Antibody mutations against a DUF2922 domain-containing protein

The target is a DUF2922 domain-containing protein from Lacticaseibacillus, with the sequence: MNDSVQLRLIFATSDGARRTLSLSNISAKPSAETAEALMTTIANTNMFVSKGVVLYARPLEAWYVATTVEQIYQA

The starting antibody Fv, numbered sequentially along each chain, is: VH: QVQLQESGPGLVKPSETLSVTCTVSGGSSSIGSNDWGWIRQPPGKGLEWIGSIDHDGVTNYNPSLKSRVTISVDTSKNQFSLKLSSVTAADTAVYYCARLILTVAYSGPPQLHPYFDHWGQGTLVTVSS VL: DIQMTQSPSTLSASVGDSVTITCRASQSIYSLLAWYQQKPGKAPKLLIYKASTLESGVPSRFSGSGSGTEFTLTISSLQPDDFATYYCQQGRGSNLTFGQGTKLEIK

Predicted starting complex, target first:
């Protein structure tokens, strides 16, 4: 079982930069279709604007990032 | 275990600026790796969200407070802060800092689900002449 | 803004009882609801997110249900530690709002 899991969603901003939205408490790896649906929903909302820039304007990538930690010694 | 601790002035005069700082410690939590929020509770009353700040310093504020609120991060001190300007007696409250978690909910279209998983103990700020 | 209304405002119960607290949203929030417990003089503690998912370390006698506009928190077999005030919080709107609270008192 993984010690931590994130879903990292990478978008293009409206001015062409890359921006990552990190989600936690992910219980299972989503399908590509589900990840795209989520990112499309986020891109279709205009509540994520900073200084005239839409932060999550266009979906680019989705990453399921899992980290495991194992203690191999204890005194 | 992330630990959050607020520090604030205790007493602020009307029309002045209220300032509260949250110090983050414990576990593997880093201020620059997480999202954070401020919530307040007037004595004997319910909870009111003030605003949040993400790991890149992007803020989101309660619309009723937006013109008076500034939230900022100091990564070198592992702290984030709340400033509320032009205070009145209505701003008397316990001020809580909390860690904001974003997850996914799949009821209907897939959507972001923000909630607060760890809270500081709170600090009372009284606005009095 | 999405308004959250809790009922009842106050609920009296005995150790061993089962109780249900209701939270209603002014518009659909799908399942974007969290529940918090707060004891006097203490900070709120997360119990449930996504309407029905228990936070790690929360006893299984707590359960949440609902979607859309009506949600419930059920506490089965009340323990002395459960007498507190409970708040719901919606996560759909850009302005995160809480219910006004339900105080659960020992009878």
């Amino acid at each position: 079982m993984n010690d931590s899991v994130q879903l990292r969603l990478i978008f293009a901003t409206s001015d062409g930069a890359r921006r990552t939205l990190s989600l936690s408490n992910i219980s299972a790896k989503p399908s590509a279709e589900t990840a795209e649906a989520l990112m499309t929903t986020i891109a279709n909302t205009n509540m994520f604007v900073s200084k005239g820039v839409v932060l999550y304007a266009r979906p680019l990538e989705a990453w399921y990032v899992a980290t495991t930690v194992e203690q191999i010694y204890q005194a | 275990q992330v630990q959050l601790q607020e520090s604030g002035p205790g007493l602020v005069k009307p029309s002045e600026t209220l300032s509260v700082t949250c110090t983050v410690s414990g576990g593997s939590s880093s201020i620059g790796s997480n999202d954070w929020g401020w919530i307040r509770q007037p004595p004997g009353k319910g909870l009111e969200w003030i605003g949040s700040i993400d790991h890149d310093g992007v803020t989101n504020y309660n619309p009723s407070l937006k013109s008076r609120v500034t939230i900022s991060v100091d990564t070198s001190k592992n702290q984030f802060s709340l400033k509320l300007s032009s205070v009145t007696a209505a701003d008397t409250a316990v001020y809580y800092c909390a860690r904001l978690i974003l997850t996914v909910a799949y009821s209907g279209p897939p959507q972001l689900h923000p909630y607060f998983d760890h809270w500081g103990q709170g600090t009372l700020v009284t606005v009095s002449s | 803004d999405i308004q959250m209304t809790q009922s009842p405002s106050t609920l009296s119960a005995s150790v061993g009882d089962s109780v249900t607290i209701t939270c209603r949203a002014s518009q659909s929030i799908y399942s974007l609801l969290a529940w918090y417990q707060q004891k006097p003089g203490k900070a709120p503690k997360l119990l449930i997110y996504k309407a029905s998912t228990l936070e790690s370390g929360v006893p299984s006698r707590f359960s949440g249900s609902g979607s859309g506009t009506e949600f419930t928190l059920t506490i089965s077999s009340l323990q002395p530690d459960d007498f507190a005030t409970y708040y719901c919080q919606q996560g759909r709107g850009s302005n995160l709002t809480f219910g006004q609270g339900t105080k659960l008192e020992i009878k």

All structures and effects described here come from computation, and none was measured by experiment.

The first trial is heavy V104I, in CDR-H3, where valine packs against L38 in a target helix. The modelled interface improves greatly, and this variant becomes the parent sequence. Isoleucine keeps L38 and also reaches target L7, I26 and P30. One extra carbon probably fills a hydrophobic recess more completely while preserving the branched shape of valine.

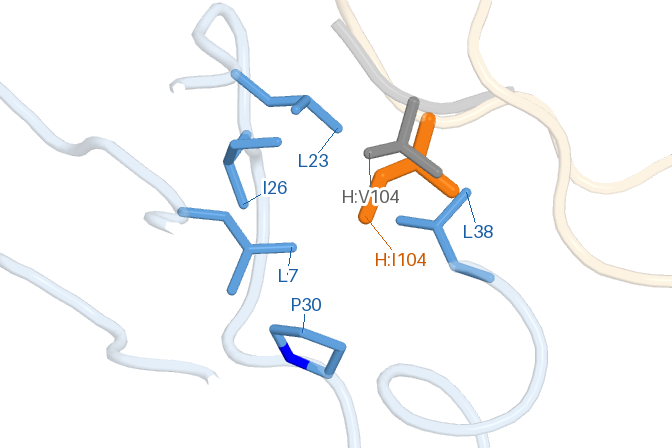
Heavy V104I with target L7, L23, I26, P30 and L38 in blue, the old side chain in gray and the new one in orange. The close-ups each come from a single predicted structure, whose polar contacts are dashed; only those that persist from model to model count as bonds in the text.

Heavy Y115R replaces a CDR-H3 tyrosine that hydrogen bonds to N25 in a target loop. Computed binding goes down sharply, so tyrosine stays. Arginine finds no lasting partner, and the hydrogen bonds from heavy L102 and T103 to the backbone of target S24 also disappear. Although arginine can donate hydrogen bonds, its flexible, charged side chain seems a poor substitute for a hydroxyl held on a rigid ring.

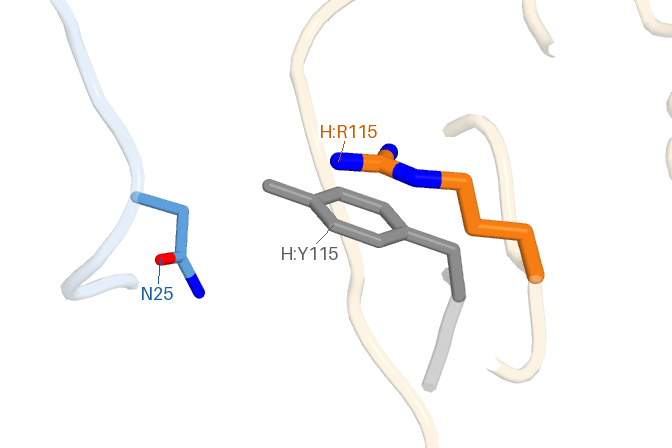
Heavy Y115R with target N25.

Heavy P110L changes a CDR-H3 proline that rests on helical residues T34, A37 and L38 of the target. The modelled interface deteriorates severely, and the mutation is dropped. Leucine touches target L38 and T41 but leaves T34 and A37, while light Y49 loses a hydrogen bond to target N25. Proline may both fit the helix surface and hold the loop in shape.

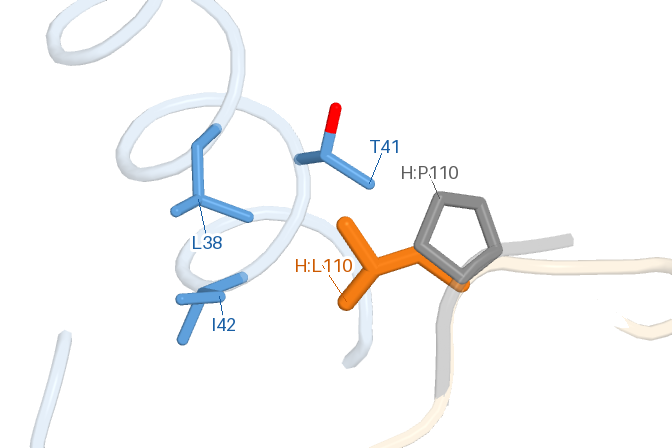
Heavy P110L with target L38, T41 and I42, the old binder superimposed on the new pose.

In CDR-H1, heavy S33H alters a serine that only grazes target Q6. Computed binding is essentially unchanged, and the parent sequence keeps serine. Histidine makes the same marginal contact, which suggests that this side chain lies too far out to matter much.

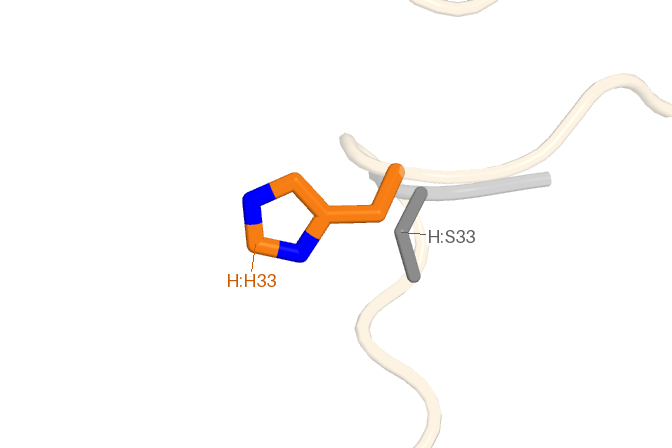
Heavy S33H, with no target residue near enough to be drawn.

The next trial, heavy D56Y, removes a CDR-H2 aspartate that forms a salt bridge with R19 on a target strand. Computed binding goes down, and aspartate is retained. Tyrosine packs against target T20 and hydrogen bonds to S22, but the charge pair is gone, as are the bonds from heavy L102 and T103 to target S24. The new contacts apparently cannot repay those losses.

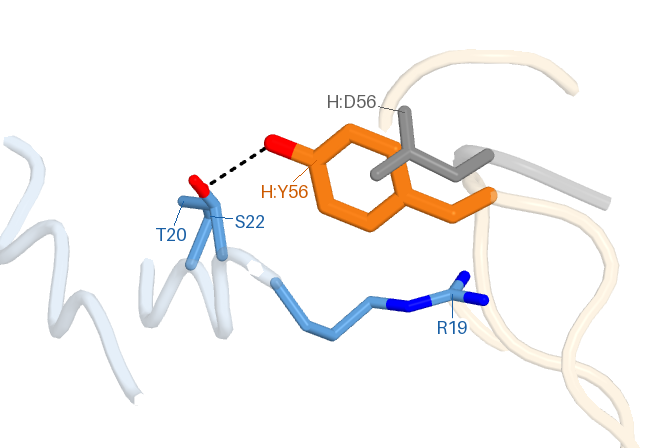
Heavy D56Y with target R19, T20 and S22.

Heavy T103S takes a methyl group from a CDR-H3 threonine that hydrogen bonds to the backbone of target S24 and N25. The modelled interface deteriorates, and the parent sequence stands. Serine still has a hydroxyl, yet it merely brushes N25, and neighbouring hydrogen bonds from heavy L102 and Y115 are lost. The branch of threonine probably holds the hydroxyl and the surrounding loop in register with the target.

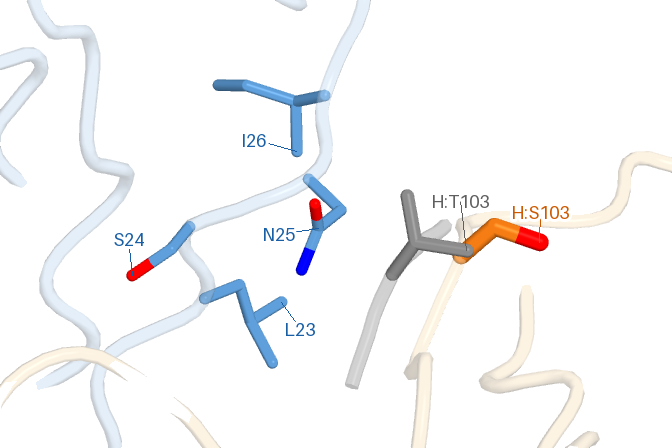
Heavy T103S with target L23, S24, N25 and I26.

Heavy D54E lengthens the other CDR-H2 aspartate paired with target R19. Computed binding goes down, and the mutation is set aside. Glutamate loses the salt bridge and lies in faint contact with target L21, F48 and Y56, while the hydrogen bonds to target S24 also lapse. The charge is the same, so the likely problem is reach: an extra methylene carries the carboxylate toward a largely nonpolar surface.

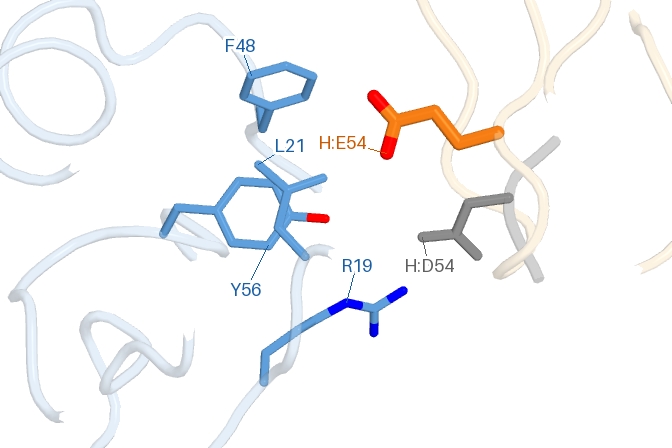
Heavy D54E with target R19, L21, F48 and Y56.

Heavy P110M returns to the proline lying on target T34, A37 and L38. The result is a large fall in computed binding, and proline remains. Methionine lies farther along the helix, against L38, T41 and I42, and heavy Y106 loses its hold on target T34. Since leucine and methionine fare alike, hydrophobic bulk appears unable to replace the compact ring and restricted backbone of proline.

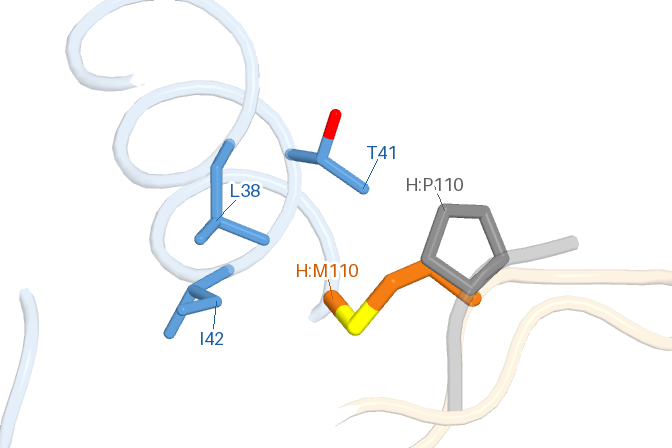
Heavy P110M with target L38, T41 and I42, the old binder superimposed on the new pose.

Heavy I101V shortens a CDR-H3 isoleucine that is only just in contact with target S24 and N25. The modelled interface holds steady, and isoleucine is kept. Valine skims the same two residues, so the missing carbon probably contributed little.

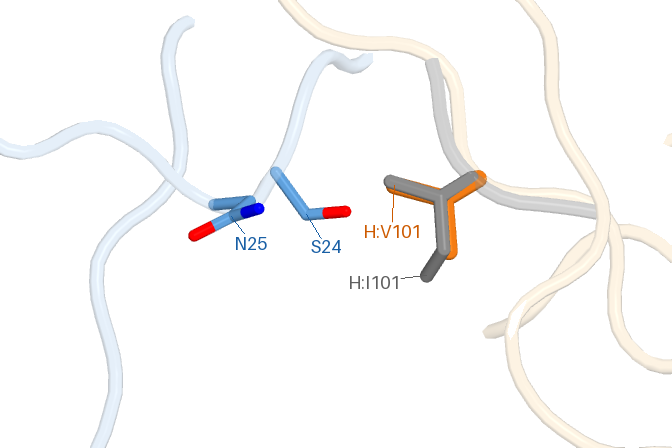
Heavy I101V with target S24 and N25.

Heavy L102G removes a CDR-H3 side chain that packs on target L23, at a position whose backbone hydrogen bonds to the backbone of target S24. Computed binding goes down steeply, and the variant is discarded. It yields no reliable bound arrangement, so its contacts cannot be read. Glycine could in principle make the same backbone bond, but it may leave a gap and make the loop too flexible.

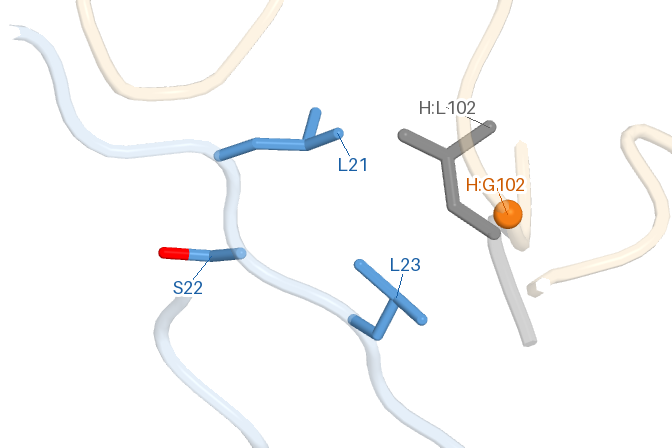
Heavy L102G superimposed on the pose of the earlier design, with target L21, S22 and L23.

Heavy Y106K exchanges a CDR-H3 tyrosine that packs on target T34. The modelled interface deteriorates, so the parent sequence is unaltered. Lysine still touches T34, though light Y49 loses its hydrogen bond to target N25. The contacts explain little here, but a broad ring may cover the helix better than a thin, charged chain.

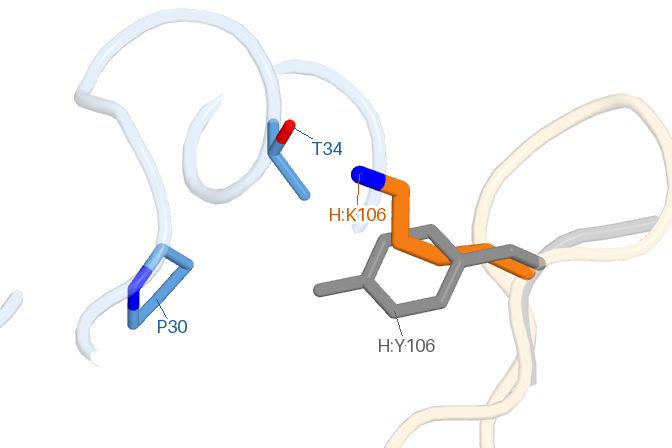
Heavy Y106K with target P30 and T34.

Heavy L102K revisits the leucine that packs on target L23 and pairs its backbone with S24. Computed binding goes up, and lysine joins heavy I104 in the parent sequence. The backbone bond survives, the L23 packing does not, and no salt bridge appears, so the contacts do not account for the gain. Taken with glycine, the result suggests that this position needs a substantial side chain, which need not be wholly hydrophobic.

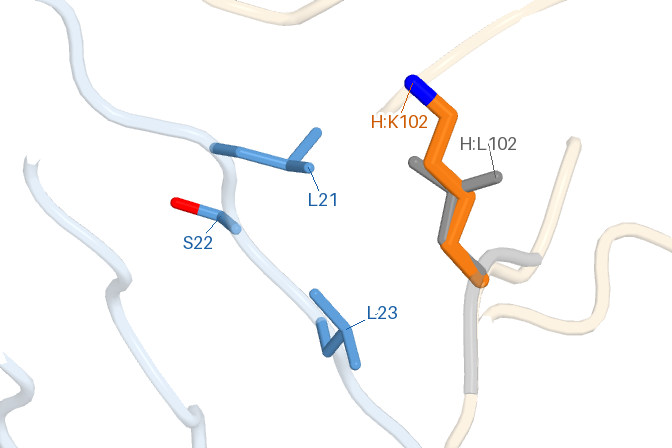
Heavy L102K with target L21, S22 and L23.

Heavy I104Y places an aromatic ring where isoleucine now packs on target L7, I26 and L38. The modelled interface deteriorates markedly, and isoleucine stays. Tyrosine touches all three and adds target L23, but heavy P110 no longer packs on target T34. The recess that favors isoleucine over valine probably has a size limit, and a rigid ring with a polar tip may push the loop away from the helix.

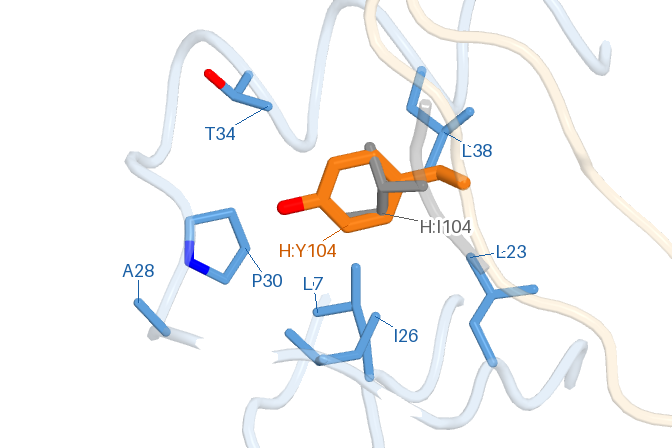
Heavy I104Y with target L7, L23, I26, A28, P30, T34 and L38.

Heavy L112V trims a CDR-H3 leucine that packs on target L23. There is no appreciable change in computed binding, and leucine is retained. Valine contacts target L23 and I42, so this hydrophobic patch seems to accept either aliphatic shape.

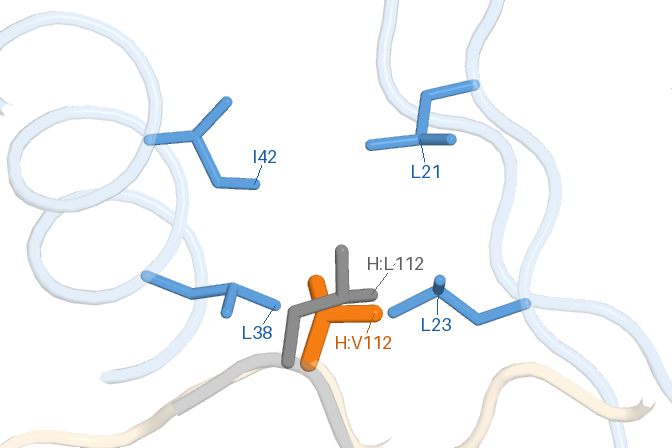
Heavy L112V with target L21, L23, L38 and I42.

Heavy P114L replaces a CDR-H3 proline that has no persistent contact with the target. The modelled interface improves, and the mutation is carried forward. Leucine makes no persistent contact either, so any benefit is presumably indirect, perhaps through a backbone that lets the loop settle more favorably.

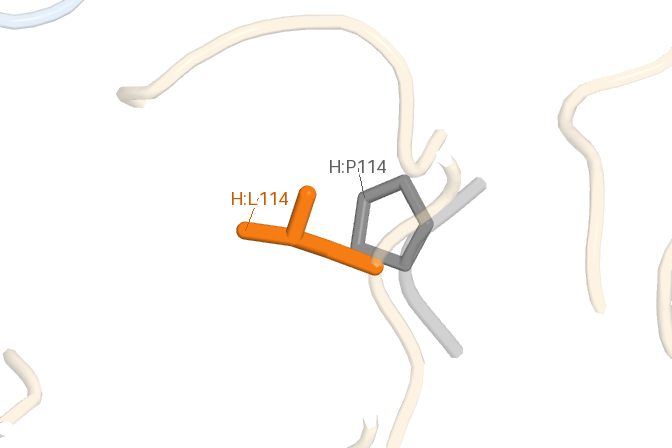
Heavy P114L, with no target residue near enough to be drawn.

The best design overall carries heavy V104I, L102K and P114L. Its computed binding is far above that of the starting antibody, although the interface is predicted with only moderate confidence. Its sequence is: VH: QVQLQESGPGLVKPSETLSVTCTVSGGSSSIGSNDWGWIRQPPGKGLEWIGSIDHDGVTNYNPSLKSRVTISVDTSKNQFSLKLSSVTAADTAVYYCARLIKTIAYSGPPQLHLYFDHWGQGTLVTVSS VL: DIQMTQSPSTLSASVGDSVTITCRASQSIYSLLAWYQQKPGKAPKLLIYKASTLESGVPSRFSGSGSGTEFTLTISSLQPDDFATYYCQQGRGSNLTFGQGTKLEIK

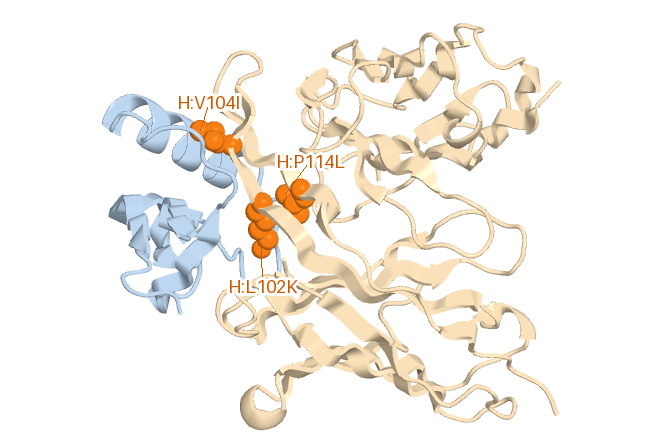
The whole final complex, with the target in pale blue, the binder in pale orange and the side chains that differ from the start as orange spheres.

The predictions favor a binder whose CDR-H3 combines close hydrophobic packing with well-placed hydrogen bonds. Around target L38, they prefer isoleucine at heavy 104, with proline at 110 and tyrosine at 106 against the helix. Heavy 112 accepts leucine or valine beside target L23. Target S24 and N25 call for the backbone of heavy 102, threonine at 103 and tyrosine at 115. Lysine is the best residue tried at heavy 102, where it packs on target L21 in the final model, and leucine is preferred to proline at 114.

Near target R19, the predictions favor aspartate at heavy 54 and 56, though only D56 keeps its salt bridge in the final model. Light Y49, R92 and S94 add contacts to target N25, M47 and F48 but remain untested, while heavy 33 and 101 tolerate the mutations tried. The changes to avoid are glycine at heavy 102, a bulky ring at 104, longer chains in place of proline at 110, and lysine or arginine in place of the two contacting heavy-chain tyrosines. Even the conservative mutations heavy T103S and D54E lower computed binding, which suggests that this target needs polar groups in the right position as well as of the right kind.